# Single replacements in a minibinder against a DUF3892 protein

The target is a DUF3892 domain-containing protein from Leuconostoc.

Target sequence: MGRYLVYEVKYVENQISGYKHIDRVKAFNEDSGSNLEFTREEVVDHLRQAYLYNTKFYTYFKKNGVWTVGQQIILFEGKYITTVSNNKKEDNLGELPEY

Starting binder sequence: QYTVAELRRILRDPRERRRFTRRVQREMAREQRRRRGRRRGRRRLTETQQEILVEYILRVLIAQRQAGRPLPSEEEIMREIIREAEREAEIQNQ

The two are predicted to dock like this:
Amino acid sequence: MGRYLVYEVKYVENQISGYKHIDRVKAFNEDSGSNLEFTREEVVDHLRQAYLYNTKFYTYFKKNGVWTVGQQIILFEGKYITTVSNNKKEDNLGELPEY
Amino acid sequence: QYTVAELRRILRDPRERRRFTRRVQREMAREQRRRRGRRRGRRRLTETQQEILVEYILRVLIAQRQAGRPLPSEEEIMREIIREAEREAEIQNQ
């Protein structure tokens, strides 16, 4: 069972549309103890098959000084990387630190 | 037993998706009463949030079927959605 805890996000702006989207994320793999970097395409590929491989992504942040597992990261409309609390058609992982 | 065509219909038709989501909510309420009565607060996602989660899970199931894996039974699908919805509701109250 693989859980990836996403703790930092890199957004990029589309030069034509002006909209921001996720370029890549940094995640901690609970099983291996390793820090990894995933491109947007890699995250999407994993999310499309999440329940098949028992692989899940969650936000991960400090709350009152303690690293806390947050909301599950999902694909909205099959393409936007988000959580169920963010119901807009856009990539949005909330207030995670950006790099 | 759901077919891929039935799951796609639920995804494409807003009425079918709302109907399915409300069924999820009813089953969640029944399970909560069975397990613990009234002792704990009964947190749940809004209908919109639940629909977003349902859409995601059903799309993943269709993708898995297209990759050659069998679809789970209706009961297994419902149970999985309920479990995930309960977890997400609990997280929102942290």

All structures and binding outcomes here are computed predictions, not experimental measurements.

## Candidate 1: R to K at position 87

According to the prediction, the variant with R to K at position 87 binds the target worse than the starting design. In binder helix 4, R87 rests against target Y58 and hydrogen bonds to the backbone of target G70, despite lying near the like charge of target R3. Lysine makes neither contact and brings its charge near target K56. Positive charge alone apparently cannot stand in for arginine's flat, hydrogen-bonding guanidinium group, and R87 stays.

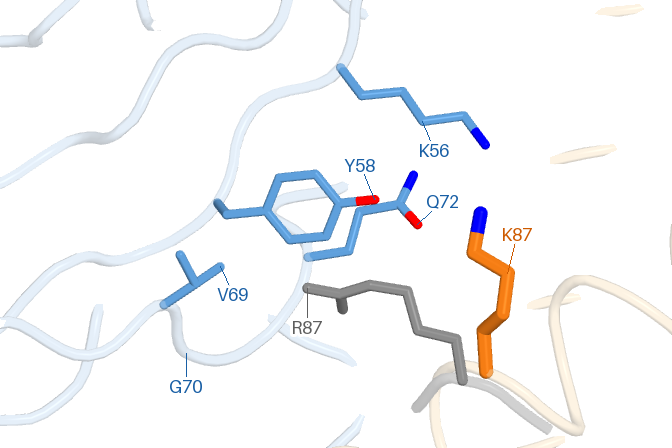
R to K at position 87, with the old side chain in gray, the new one in orange, and target K56, Y58 and G70 among the residues in blue. The close-ups each come from a single predicted structure, whose polar contacts are dashed; the discussion ignores those that don't recur across predictions.

## Candidate 2: R to I at position 69

With R to I at position 69, the complex is likely tighter than with the starting design. R69, in a binder loop, lies against target L52, whereas isoleucine has no consistent partner on the target. The contacts do not explain the gain, though removing a charge beside a nonpolar residue may help. I69 is carried forward.

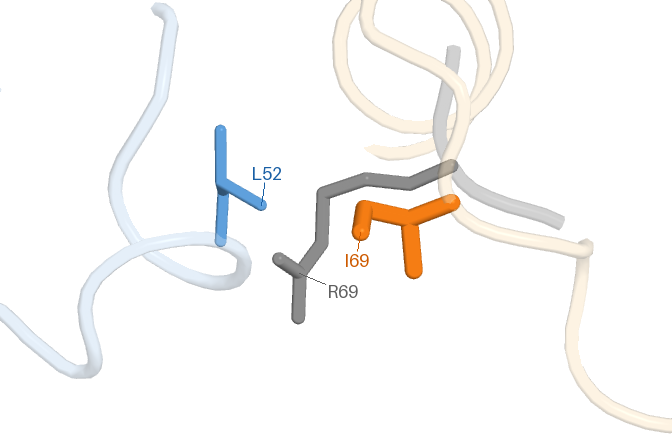
R to I at position 69, shown with target L52.

## Candidate 3: R to V at position 87

Predicted affinity for the variant with R to V at position 87 falls far below that of the best design so far. The binder can no longer be placed reliably on the target. Valine is short, branches near the backbone and suits helices poorly, so it probably cannot replace arginine's reach to target Y58 and G70. The replacement is dropped.

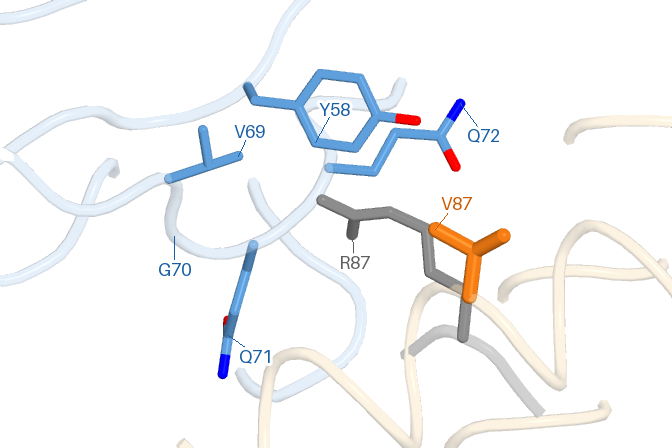
R to V at position 87, shown with target Y58, G70 and Q72.

## Candidate 4: Y to F at position 56

The prediction has the variant with Y to F at position 56 binding far worse than the best design so far. Y56, in binder helix 3, nestles against target L47, I74 and L75 and hydrogen bonds to the L47 backbone. With phenylalanine the binder docks differently, and the ring meets target F28, S32 and G33. Since only the hydroxyl is removed, its hydrogen bond seems to help fix the original orientation. Y56 is retained.

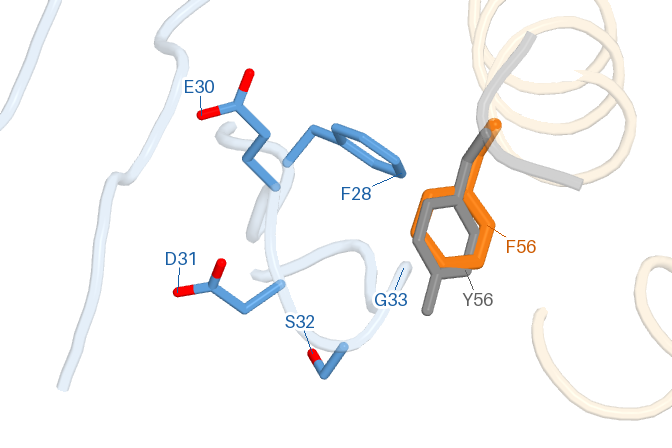
Y to F at position 56, with the old binder laid onto the new pose beside target F28, S32 and G33.

## Candidate 5: Q to A at position 64

The binder bearing Q to A at position 64 is expected to form a tighter complex than the best design so far. In binder helix 3, glutamine only grazes target Y51 and L52, while alanine settles against Y51.

Other contacts shift too. Binder V60 trades target R48 for A50, binder I69 reaches target Y51 as binder I57 and E80 leave it, and binder L45 meets target V84. A small, helix-favoring side chain may let the binder seat better around the target tyrosine. A64 is carried forward alongside I69.

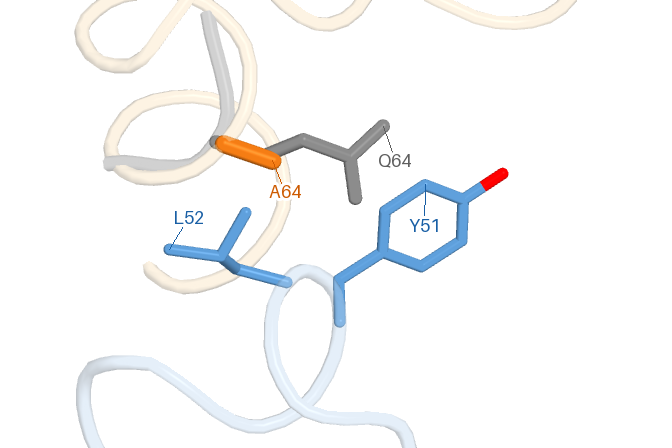
Q to A at position 64, shown with target Y51 and L52.

## Candidate 6: E to D at position 84

With E to D at position 84, predicted affinity drops steeply from the best design so far. E84, in binder helix 4, forms a salt bridge with target K56, but the aspartate variant yields no dependable bound arrangement. Aspartate keeps the charge while being one methylene shorter and less suited to a helix, so reach or helix stability may be the problem. E84 stays.

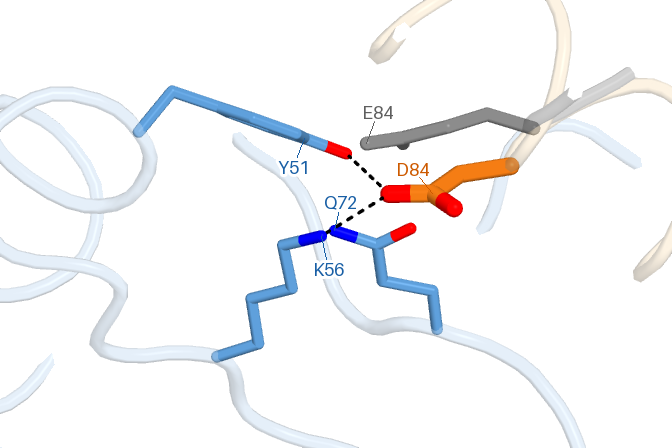
E to D at position 84, shown with target Y51, K56 and Q72.

## Candidate 7: Y to W at position 56

According to the prediction, the variant with Y to W at position 56 binds much more weakly than the best design so far. Its placement on the target is uncertain. The larger indole may not fit among target L47, I74 and L75, and like phenylalanine it has no hydroxyl to offer the L47 backbone. An aromatic ring alone appears insufficient, and tyrosine remains.

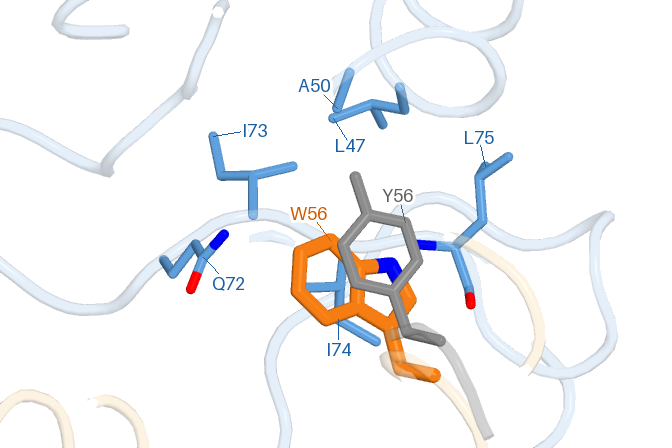
Y to W at position 56, with the variant laid onto the earlier design's pose beside target L47, I74 and L75.

## Candidate 8: R to L at position 87

The complex with R to L at position 87 is likely looser than with the best design so far. Leucine finds no lasting contact to replace those with target Y58 and G70. Binder L45 also leaves target V84, binder E88 leaves target Q71, and binder E80 loses a salt bridge to target K56. Leucine suits helices well, which suggests that arginine's length and hydrogen bonding matter beyond helix stability. R87 is kept.

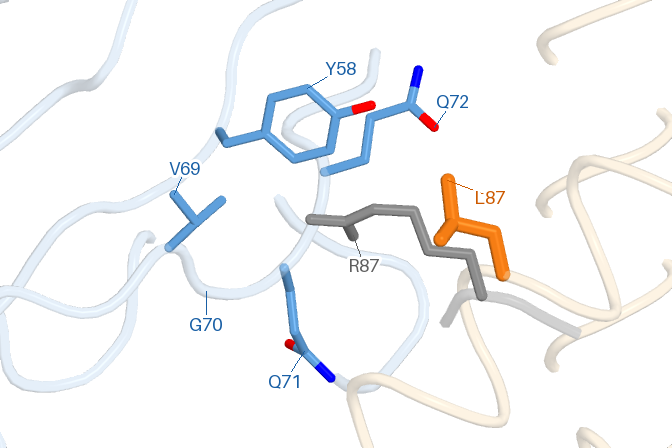
R to L at position 87, shown with target Y58, G70 and Q71.

## Candidate 9: R to H at position 59

Predicted affinity goes down with R to H at position 59, relative to the best design so far. R59, in binder helix 3, lies along target E77 and G78, while histidine touches only G78. Being shorter and mostly neutral, histidine is probably a poorer partner for the acidic E77, although no salt bridge is modelled for arginine. The replacement is set aside.

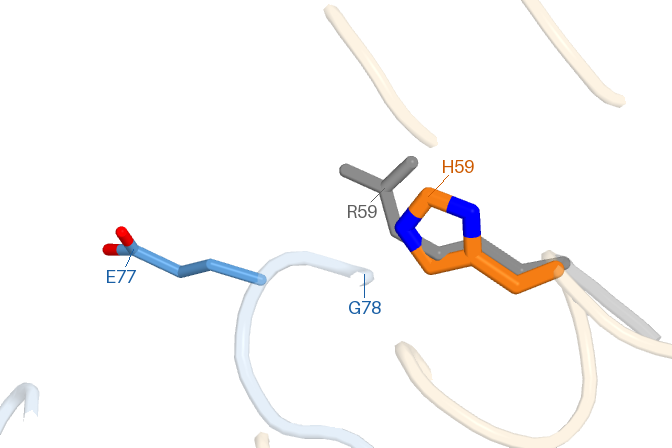
R to H at position 59, shown with target E77 and G78.

## Candidate 10: Q to V at position 49

The variant with Q to V at position 49 is predicted to bind far worse than the best design so far. Q49, in binder helix 3, leans on target V84, and with valine no convincing complex emerges. A nonpolar neighbor does not guarantee that a nonpolar replacement fits: valine may lack the reach or disturb the helix. Q49 stays.

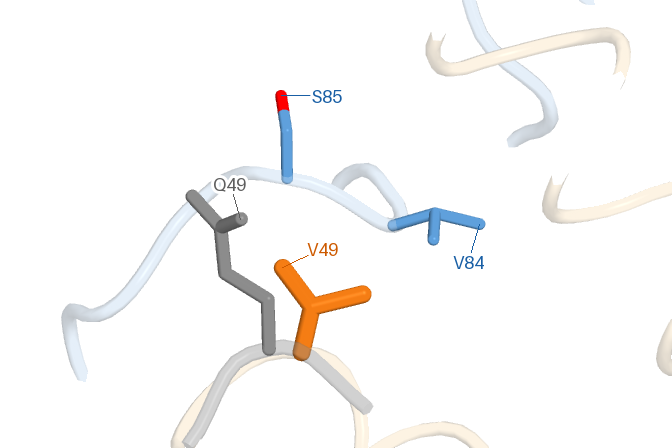
Q to V at position 49, shown with target V84 and S85.

## Candidate 11: P to I at position 72

With P to I at position 72, the modelled complex is much looser than with the best design so far. P72, in the binder loop between helices 3 and 4, sits against target Y51, whereas isoleucine holds no stable contact. Two hydrogen bonds also vanish, from binder R87 to the target G70 backbone and from binder Q92 to target S85. These losses along helix 4 suggest that proline's rigidity helps position that helix. P72 is retained.

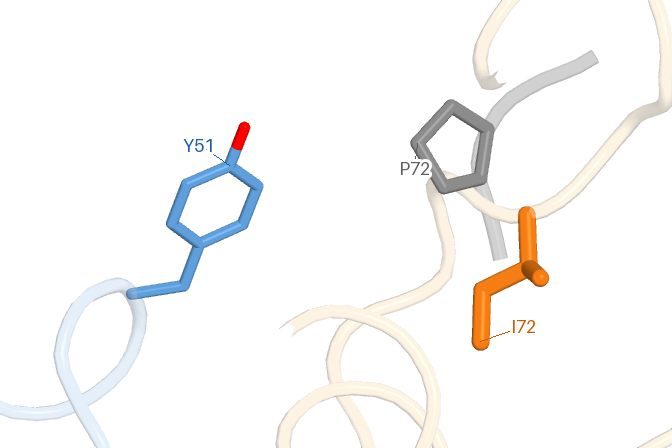
P to I at position 72, shown with target Y51.

## Candidate 12: A to I at position 64

Predicted affinity for the variant with A to I at position 64 falls sharply from the best design so far. Isoleucine fails to keep alanine's contact with target Y51, and binder V60 loses target A50. With alanine favored over both glutamine and isoleucine, the likely explanation is that close approach here needs a small side chain. A64 remains.

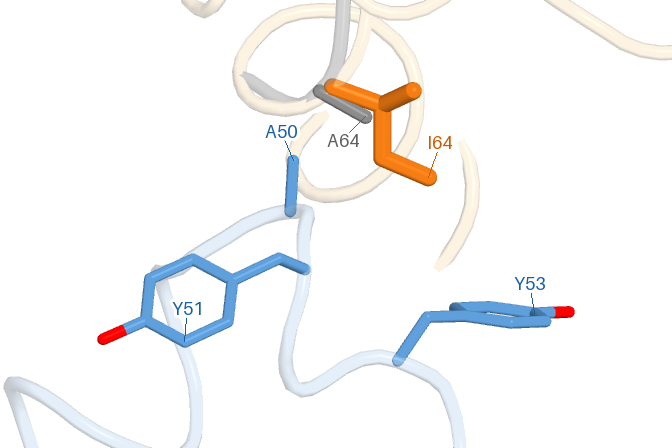
A to I at position 64, shown with target A50, Y51 and Y53.

## Candidate 13: E to Q at position 84

According to the prediction, the variant with E to Q at position 84 binds far worse than the best design so far. The salt bridge to target K56 is gone, and the binder takes up another orientation in which Q84 just brushes target G33. Glutamine has nearly the shape of glutamate, so the missing negative charge is the probable cause. E84 is kept.

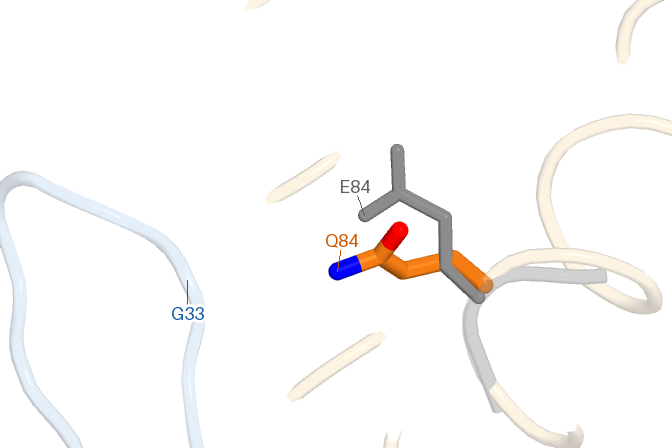
E to Q at position 84, with the old binder laid onto the new pose beside target G33.

## Candidate 14: E to Q at position 55

The binder bearing E to Q at position 55 is expected to form a tighter complex than the best design so far. E55, in binder helix 3, touches target E77 and hydrogen bonds to its backbone. Glutamine makes no persistent target contact, and binder R59 loses its contact with target G78.

Lost contacts do not themselves explain a gain. Plausibly, removing a negative charge beside the acidic target E77 relieves more repulsion than those contacts are worth. Q55 is carried forward with A64 and I69.

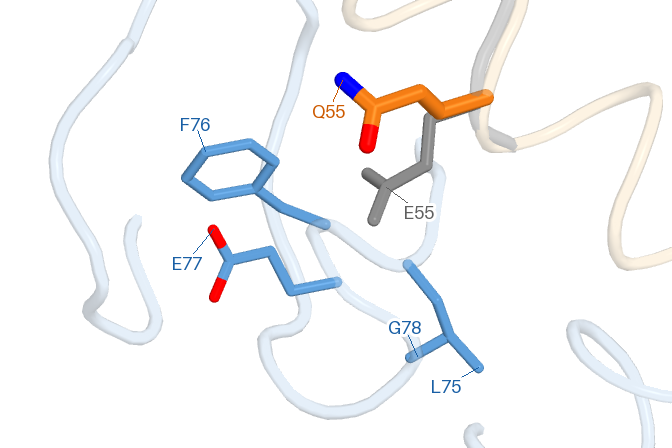
E to Q at position 55, shown with target F76, E77 and G78.

## Candidate 15: P to K at position 72

With P to K at position 72, predicted affinity is far lower than for the best design so far. Binder P72 now only skims target Y51, yet the lysine variant has no reliable docking. So light a contact hardly accounts for the loss, which may instead reflect a more flexible loop. Proline stays.

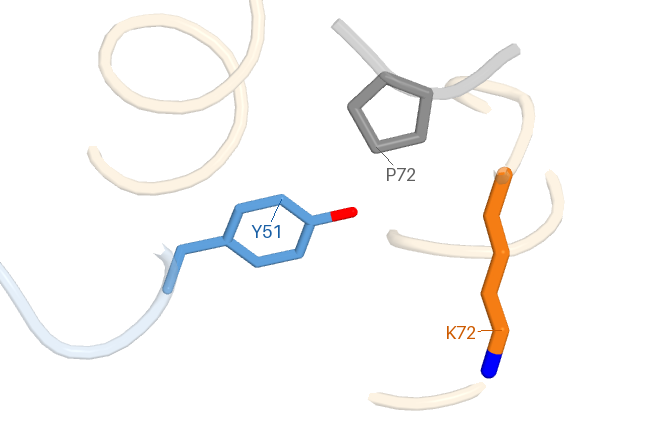
P to K at position 72, with the variant laid onto the earlier design's pose beside target Y51.

## Candidate 16: E to D at position 84

The variant with E to D at position 84, this time in the binder carrying Q55, is predicted to bind far worse than the best design so far. Again the bound arrangement is unresolved. Together with the glutamine result at position 84, this suggests that the bridge to target K56 needs both glutamate's length and its charge. The replacement is dropped.

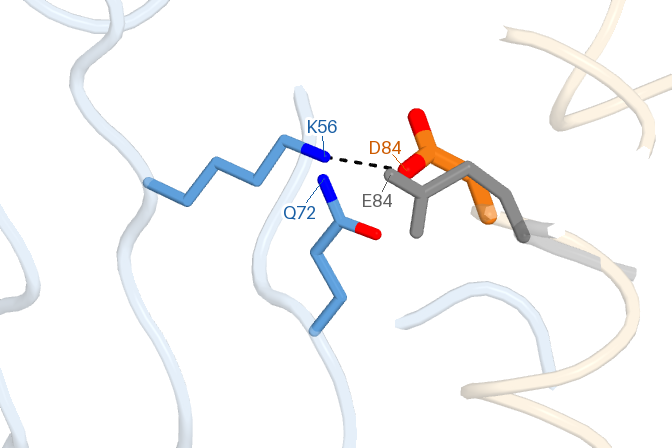
E to D at position 84, shown with target K56 and Q72.

## Candidate 17: P to A at position 72

The complex with P to A at position 72 is predicted to be far looser than with the best design so far. Where the proline design lightly touches target Y51, this variant cannot be docked with confidence. Small, branched and charged replacements all fare badly here, which points to proline's backbone constraint as the useful property. P72 is kept.

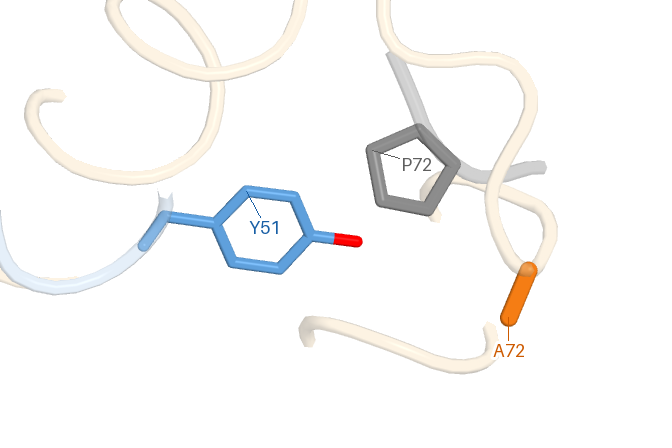
P to A at position 72, with the variant laid onto the earlier design's pose beside target Y51.

## The final design and what the target favors

The overall best is candidate 14, which combines R to I at position 69, Q to A at position 64 and E to Q at position 55. It is predicted to bind far better than the starting design, with a confidently modelled interface.

Final binder sequence: QYTVAELRRILRDPRERRRFTRRVQREMAREQRRRRGRRRGRRRLTETQQEILVQYILRVLIAARQAGIPLPSEEEIMREIIREAEREAEIQNQ

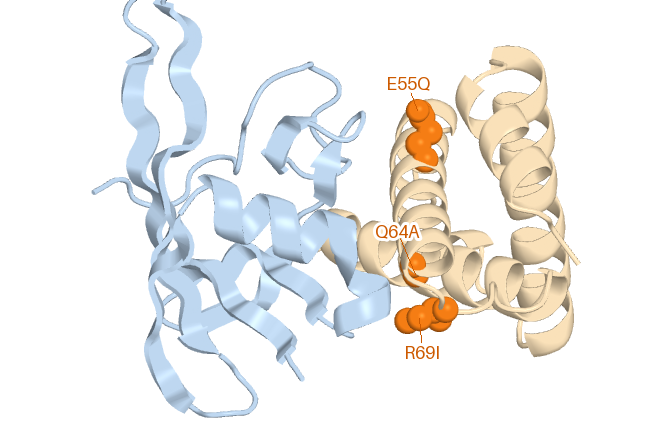
The whole final complex, with the target in pale blue, the binder in pale orange and the side chains that differ from the start as orange spheres.

Along binder helix 3, the predictions favor tyrosine at position 56, to pack among target L47, I74 and L75 and bond to the L47 backbone. They favor a small alanine at position 64, which joins binder V60, L61 and the nonpolar loop residue I69 around target Y51. Near target E77, they prefer neutral glutamine at position 55 and arginine at position 59. Glutamine is preferred to valine at position 49, which covers target V84 together with the untested binder residues L45, I52 and L53.

Along binder helix 4, they favor glutamate at position 84 for the salt bridge to target K56, and arginine at position 87 for target Y58 and the G70 backbone. Binder E88, Q92 and the terminal Q94 add modelled hydrogen bonds, though no candidate probes them. Between the two helices, proline is favored at position 72 despite little direct contact.

The predictions argue against bulk at position 64, negative charge at position 55, other aromatic rings at position 56, shorter side chains at positions 49, 59 and 87, a shortened or neutralized E84, and replacement of the loop proline.